Fitting a minibinder to thymidylate synthase

How does a small protein hold on to a surface with so few large side chains? This site on thymidylate synthase from Lactobacillaceae mixes glycines, a proline, an alanine and an isoleucine with polar serines, amides and an arginine. A binder has to cover the nonpolar parts while giving the polar groups something in exchange for the water they lose.

Target sequence: MQNYKTIAKTGSHEKDIKKSRFIAHIAQTFSEDEAKDFIQKIREQESGATHNCTAFIVMENVKIERMSDDGEPSGTAGSPILNVLQQQDLLNVTVVVTRYFGGIKLGAGGLIRAYSSTTAEAVKEIGLVENRIQQGYELAIPYHMFDKFDNYAQKEKINLEDKQFSTDVKCQIFLDLDSANQTVQNIKDLFQNQITLKETEKTYKQVPIEAN

Starting binder: DDFADITIRALEEEVKDNPEARKFLARILRVAERAGMSKGDAARLALQLIMGFLDGGDIDEIERELEAVRRRAQ

The binder has 74 residues and faces the site mainly with its first and third helices. All structures and binding effects here are computed, and none is measured. Each mutant is made from the running best and compared with it, beginning with the starting binder.

What does F3L + L47P do? The binder's Phe3, in helix 1, rests on the target's Pro80, Asn83 and Ile112, while its Leu47, in helix 3, lies against Ile112 and Arg113. Result: predicted affinity decreases sharply. The binder shifts, with Leu3 now beside the target's Met67, Ser79, Leu82, Asn83 and Gln86. Pro47 keeps the old neighbours, but proline lacks the backbone NH that a helix needs, so distortion may contribute.

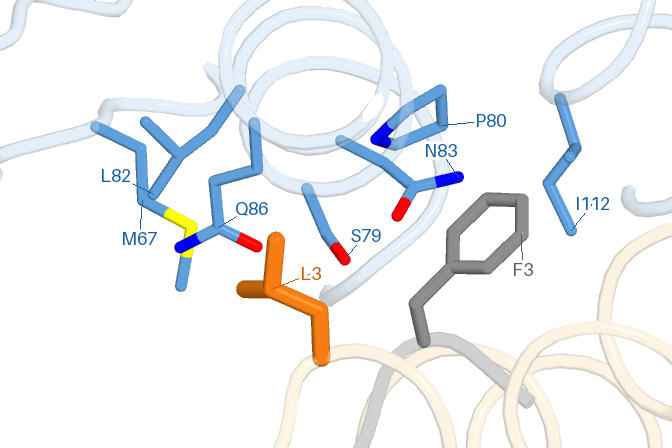
F3L near the target's Ser79, Pro80, Asn83 and Ile112, with the old side chain gray, the new one orange and target residues blue. In every panel, a dashed line is a polar contact in that particular model; some don't hold up in repeat predictions, and the text doesn't count them.

How does I6L + A10N + L47S + D55H fare? The binder's Ile6 touches the target's Gly75, Ala10 touches Ala108, Leu47 covers Ile112 and Arg113, and Asp55, in a loop, forms a salt bridge with Arg113. Result: the mutant is predicted to bind far worse. No reliable bound arrangement emerges. Making two nonpolar contacts polar while removing a negative charge could explain this, though the changes cannot be separated.

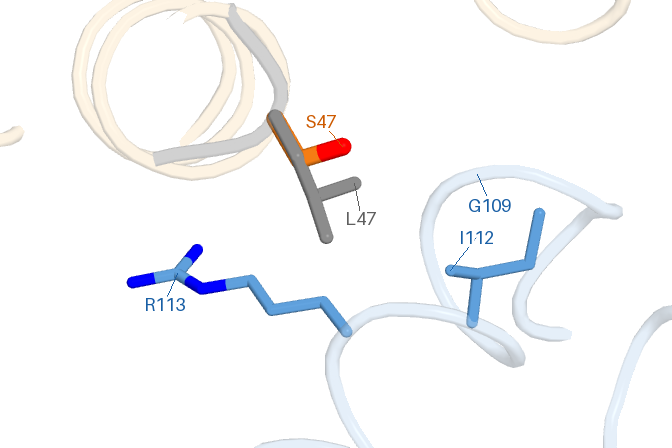
L47S laid onto the earlier pose, beside the target's Gly109, Ile112 and Arg113.

What about I6V + R44A? The binder's Ile6 sits on the target's Gly75, and its Arg44, in helix 3, hydrogen-bonds to Asn83 and Gln87. Result: the predicted effect is strongly negative. Val6 still meets Gly75, but Ala44 makes no lasting contact. The lost reach and hydrogen bonds at position 44 are the likelier cause.

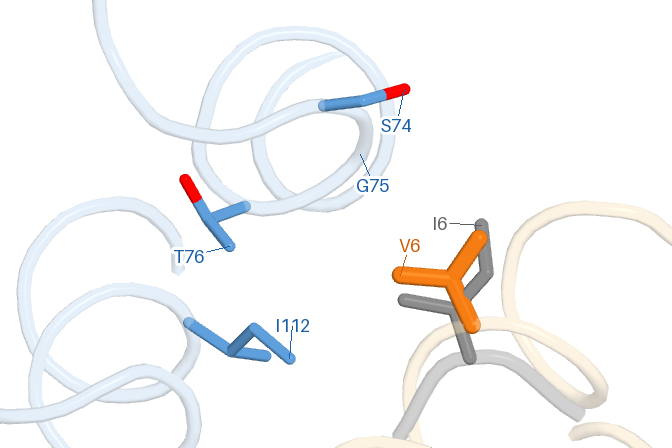
I6V beside the target's Ser74, Gly75, Thr76 and Ile112.

What happens with M51V alone? The binder's Met51, in helix 3, lies against the target's Gly109 and Arg113. Result: the change is predicted to be harmful. Val51 keeps both neighbours and adds Gly110, while the binder's Ala10 loses the target's Ala108. The shorter, branched side chain may fit less well in this particular pose.

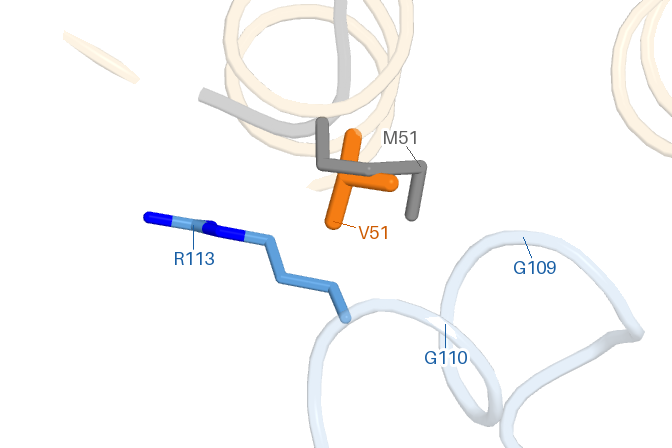
M51V next to the target's Gly109, Gly110 and Arg113.

And D41F? The binder's Asp41, in helix 3, only grazes the target's Gln87. Result: predicted affinity decreases. Phe41 finds no stable partner, so the ring seems to add nonpolar surface without burying it against the target.

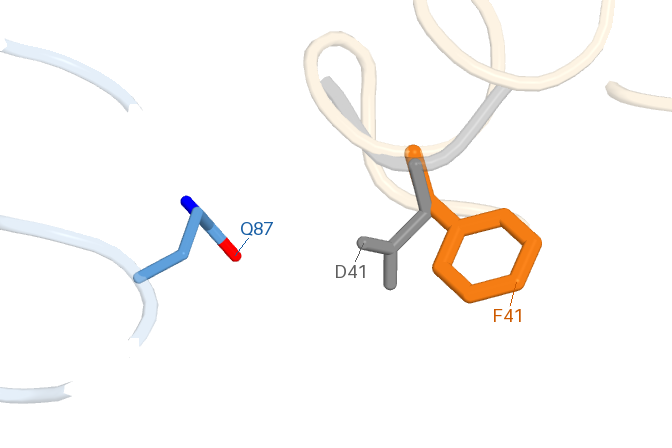
D41F near the target's Gln87.

What comes of R44K + D55N? The binder's Arg44 hydrogen-bonds to the target's Asn83 and Gln87, and its Asp55 pairs with Arg113. Result: the pair is predicted to be very harmful. The complex has no dependable placement. Asparagine keeps aspartate's size but not its charge, and lysine offers fewer hydrogen-bonding groups than arginine. Either could matter here.

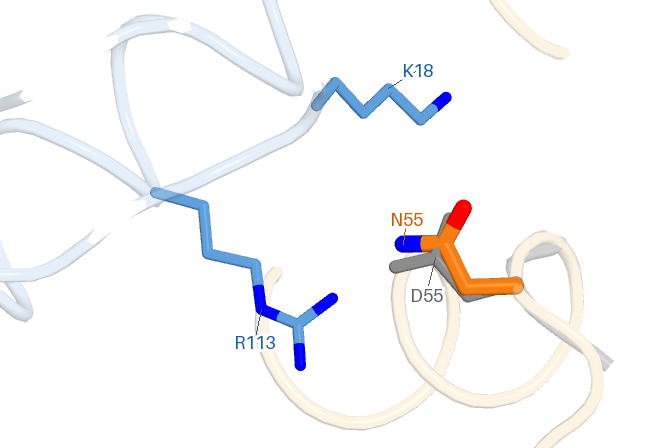
D55N laid onto the earlier pose, with the target's Lys18 and Arg113.

What does I6F + I50V bring? The binder's Ile6 touches the target's Gly75, while its Ile50, in helix 3, has no regular contact with the target. Result: predicted affinity increases, and this mutant becomes the running best. Phe6 spans the target's Gly75, Thr76 and Ile112, and Val50 stays off the interface. Glycine leaves backbone exposed for a flat ring to lie on, which makes Phe6 the plausible contributor, although it is not tested alone.

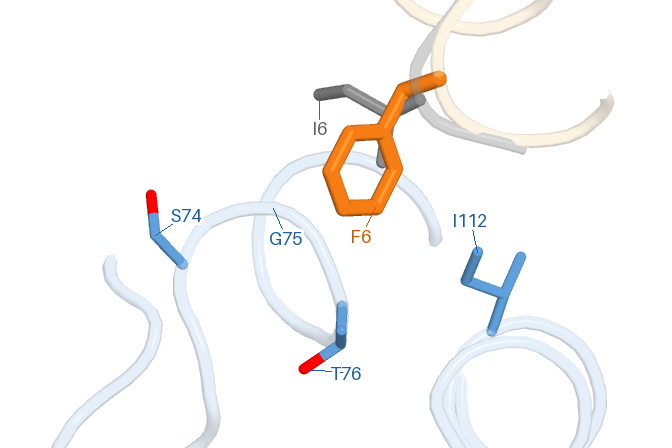
I6F by the target's Ser74, Gly75, Thr76 and Ile112.

How does F6L + R44P + L47R + M51I turn out? The binder's Phe6 covers the target's Gly75, Thr76 and Ile112, and its Arg44 bonds to Asn83 and Gln87. Leu47 and Met51 both meet the target's Gly109 and Arg113, with Leu47 also on Ile112. Result: predicted affinity falls steeply. No convincing pose is found. A proline within helix 3 and a positive charge beside the target's Arg113 are both reasonable suspects.

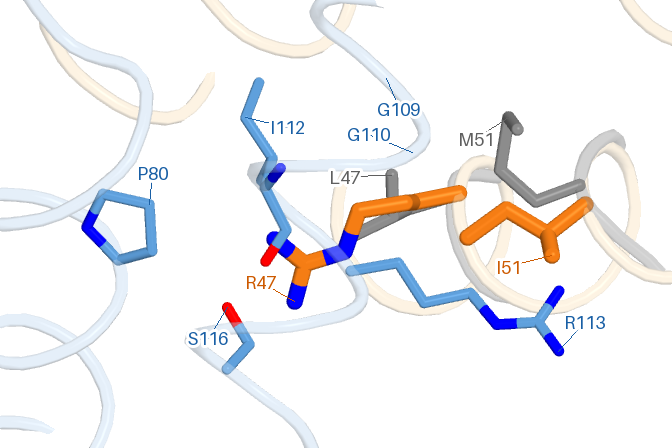
M51I and L47R laid onto the earlier pose, near the target's Gly109, Ile112 and Arg113.

What is the effect of F3R? The binder's Phe3 now nestles among the target's Ser79, Pro80, Asn83 and Ile112. Result: this single change is predicted to be very harmful. The mutant's position on the target is uncertain. Arginine probably pays to shed water here, since none of these neighbours offers an opposite charge.

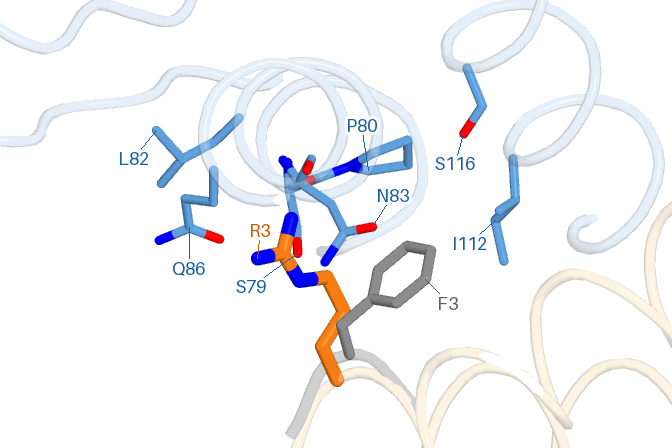
F3R laid onto the earlier pose, among the target's Ser79, Pro80, Asn83 and Ile112.

Where does M51P + D55S lead? The binder's Met51 touches the target's Gly109 and Arg113, with a backbone hydrogen bond to the latter, and its Asp55 forms salt bridges with Lys18 and Arg113. Result: the mutant is predicted to bind worse. Pro51 retains only Arg113, and Ser55 loses its hold. The binder's Glu14 trades its bond to the target's Gly109 backbone for a salt bridge with Arg113, apparently too little compensation.

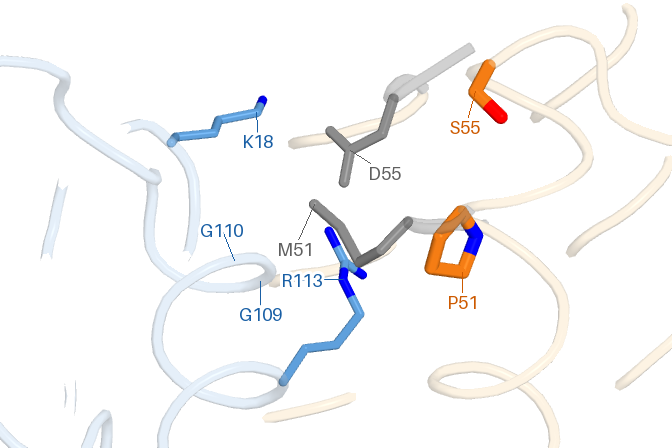
M51P and D55S with the target's Lys18, Gly109, Gly110 and Arg113.

What about I28V? The binder's Ile28 is in helix 2 and makes no sustained contact with the target. Result: the predicted effect is positive, and the change is carried into the running best. Val28 is also off the interface, but the binder's Glu14, in helix 1, gains hydrogen bonds to the backbone of the target's Ala108 and Gly110 and settles against Gly109. A small adjustment within the binder may seat that helix better.

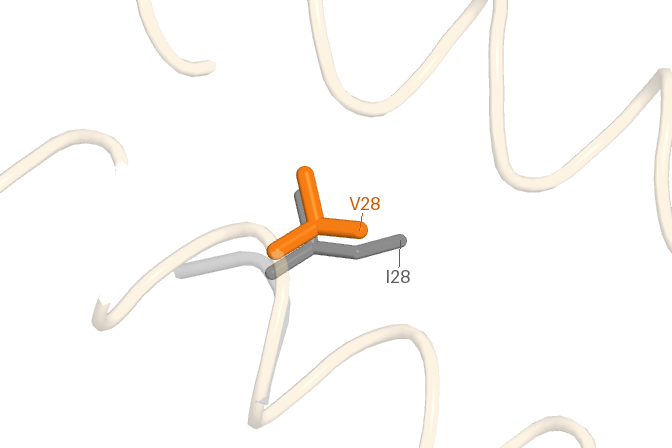
I28V, with no target residue close enough to be drawn.

How does Q48S fare? The binder's Gln48, in helix 3, just brushes the target's Arg113. Result: predicted affinity drops greatly. The mutant has no well-defined bound position. So faint a contact does not explain a loss this large.

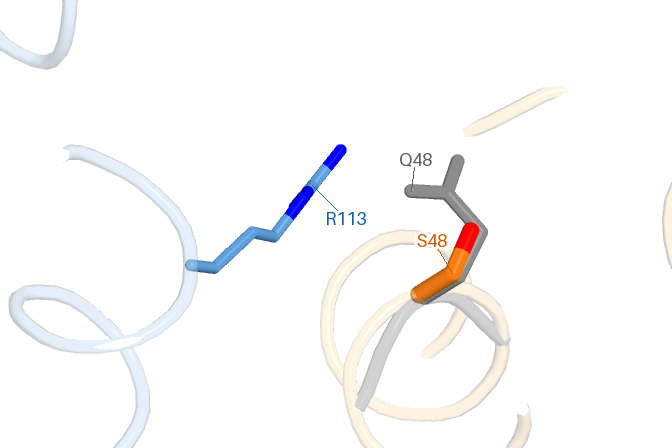
Q48S laid onto the earlier pose, near the target's Arg113.

What happens with R44K + L47Q? The binder's Arg44 bonds to the target's Asn83 and Gln87, and its Leu47 rests on Ile112 and Arg113. Result: the combination is predicted to bind much worse. The binder moves, Lys44 hydrogen-bonds to the target's Asn83 and Gln86, and Gln47 bonds to Asn83 and the Pro80 backbone. Meanwhile the binder's Phe3 leaves Pro80, Asn83 and Ile112. The new polar bonds seem not to repay the disturbed nonpolar packing.

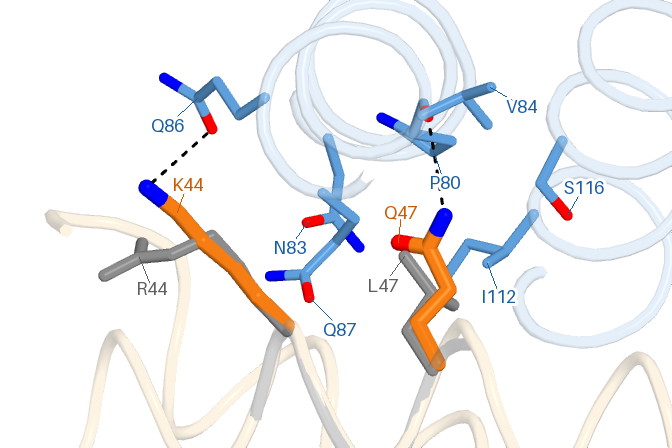
L47Q and R44K near the target's Pro80, Asn83, Gln86 and Ile112, with the old binder laid onto the new pose.

What does F6L + T7Q + E14D + G52K do? The binder's Phe6 covers the target's Gly75, Thr76 and Ile112, and its Glu14 bonds to the backbone from Ala108 to Gly110. Its Thr7 and Gly52 only skim Ile112 and Arg113, respectively. Result: the predicted effect is negative. Leu6 loses the target's Thr76, Asp14 misses Gly110, Gln7 stays marginal and Lys52 finds no partner. The binder's Arg44 also loses its hydrogen bonds. Reduced reach at positions 6 and 14 may be part of the cause.

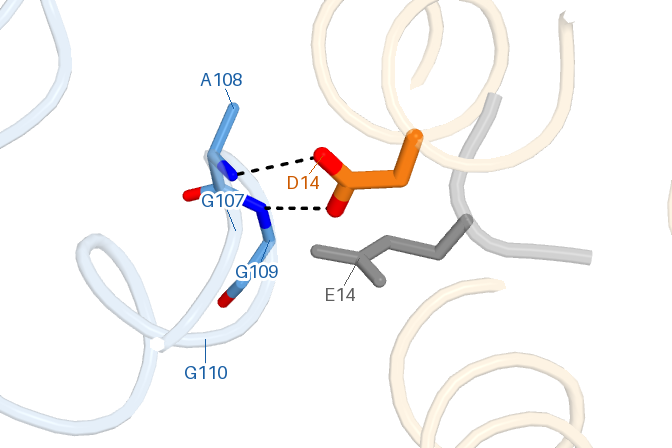
E14D beside the target's Gly107, Ala108, Gly109 and Gly110.

And F3Y + R44K + M51V + A68R? The binder's Phe3 touches the target's Ser79, Pro80, Asn83 and Ile112, Arg44 bonds to Asn83 and Gln87, and Met51 meets Gly109 and Arg113. Its Ala68, in helix 4, is off the interface. Result: the mutant is predicted to bind better and becomes the running best. In a shifted pose, Tyr3 hydrogen-bonds to the target's Gly75 backbone, Lys44 stays with Asn83, and Val51 lies against Arg113, Ser116 and Ser117. Arg68 makes no steady contact. The binder's Glu14 gives up its bonds to Ala108 and Gly109 and pairs with Arg113. M51V alone is predicted to be harmful in the starting binder, so its value probably depends on context, and no single change can take the credit.

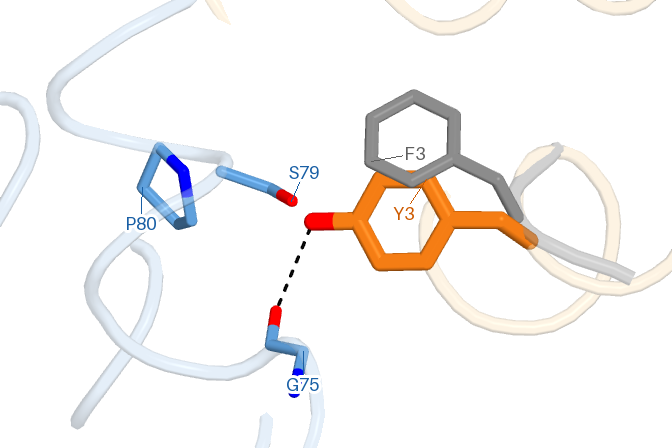
F3Y by the target's Gly75, Ser79 and Pro80, with the old binder laid onto the new pose.

What comes of E14F + L45S? The binder's Glu14 touches the target's Gly109, bonds to the Gly110 backbone and pairs with Arg113, while its Leu45 is barely in reach of Gln87. Result: predicted affinity decreases markedly. No trustworthy pose remains. Phenylalanine can supply neither glutamate's hydrogen bond nor its salt bridge, a likely cost, though Ser45 may contribute too.

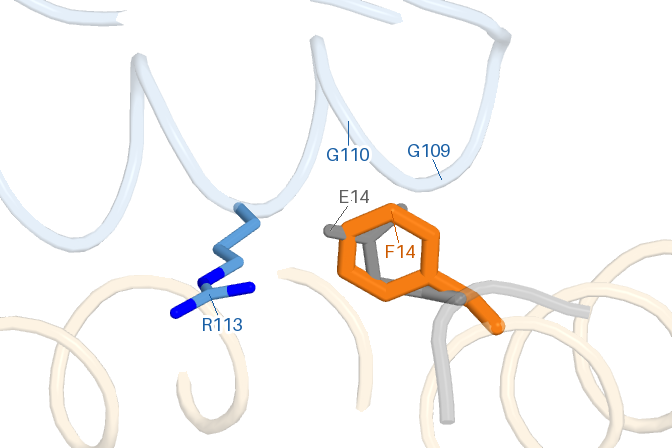
E14F laid onto the earlier pose, beside the target's Gly109, Gly110 and Arg113.

What is the effect of F6E? The binder's Phe6 now stretches across the target's Gly75, Thr76, Ala108 and Ile112. Result: the change is predicted to be very harmful. The binder cannot be placed with confidence. A carboxylate probably suits this largely nonpolar patch poorly, losing the ring's coverage and finding no countercharge.

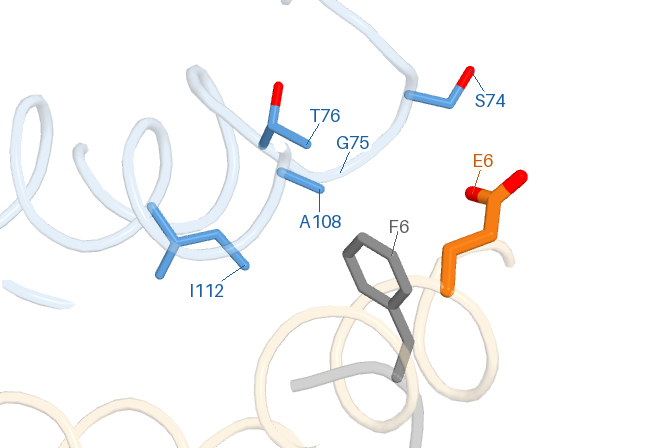
F6E near the target's Gly75, Thr76, Ala108 and Ile112.

How does A10N + K44F + L47V + Q48K fare? The binder's Ala10 touches the target's Ala108, Lys44 meets Asn83, Leu47 lies among Pro80, Asn83, Ile112 and Ser116, and Gln48 now hydrogen-bonds to Gln87. Result: the predicted effect is strongly negative. The bound arrangement is unresolved. Crowding at position 10, shorter reach at 47 and altered polar contacts at 44 and 48 could each play a part.

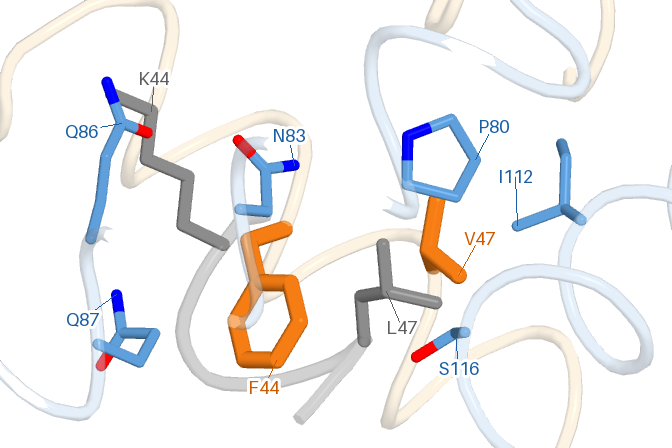
L47V and K44F laid onto the earlier pose, near the target's Pro80, Asn83, Gln87 and Ile112.

The best design overall carries F3Y + I6F + I28V + R44K + I50V + M51V + A68R. It is predicted to bind far better than the starting binder, and its interface is modelled with confidence.

Final binder: DDYADFTIRALEEEVKDNPEARKFLARVLRVAERAGMSKGDAAKLALQLVVGFLDGGDIDEIERELERVRRRAQ

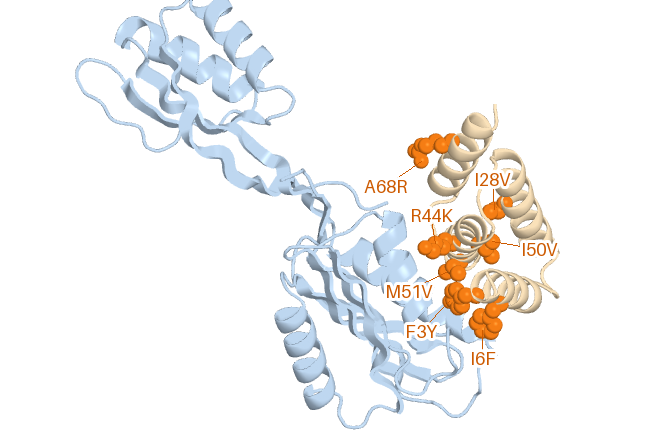
The whole final complex, with the target pale blue, the binder pale orange and side chains that differ from the start as orange spheres.

So what does this target want? On the binder's first helix, the predictions favor aromatic rings at positions 3 and 6, with tyrosine reaching the target's Gly75 backbone and phenylalanine covering Gly75, Thr76, Ala108 and Ile112. A small Ala10 sits against the target's Ala108. On helix 3 they favor Leu47 over the target's Pro80 and Ile112, with long polar side chains, Lys44 and Gln48, facing Asn83 and Gln87. Position 51 suits a nonpolar side chain whose best size appears to depend on the pose.

The predictions also favor surrounding the target's Arg113, with the binder's Glu14 and Asp55 supplying salt bridges and Val51 and Leu54 lying alongside. They argue most directly against arginine at 3, glutamate at 6, phenylalanine at 41 and serine at 48. With less certainty, because the changes come in groups, they discourage proline in helix 3, polar residues at 10 or 47, and removing the negative charge at 14 or 55.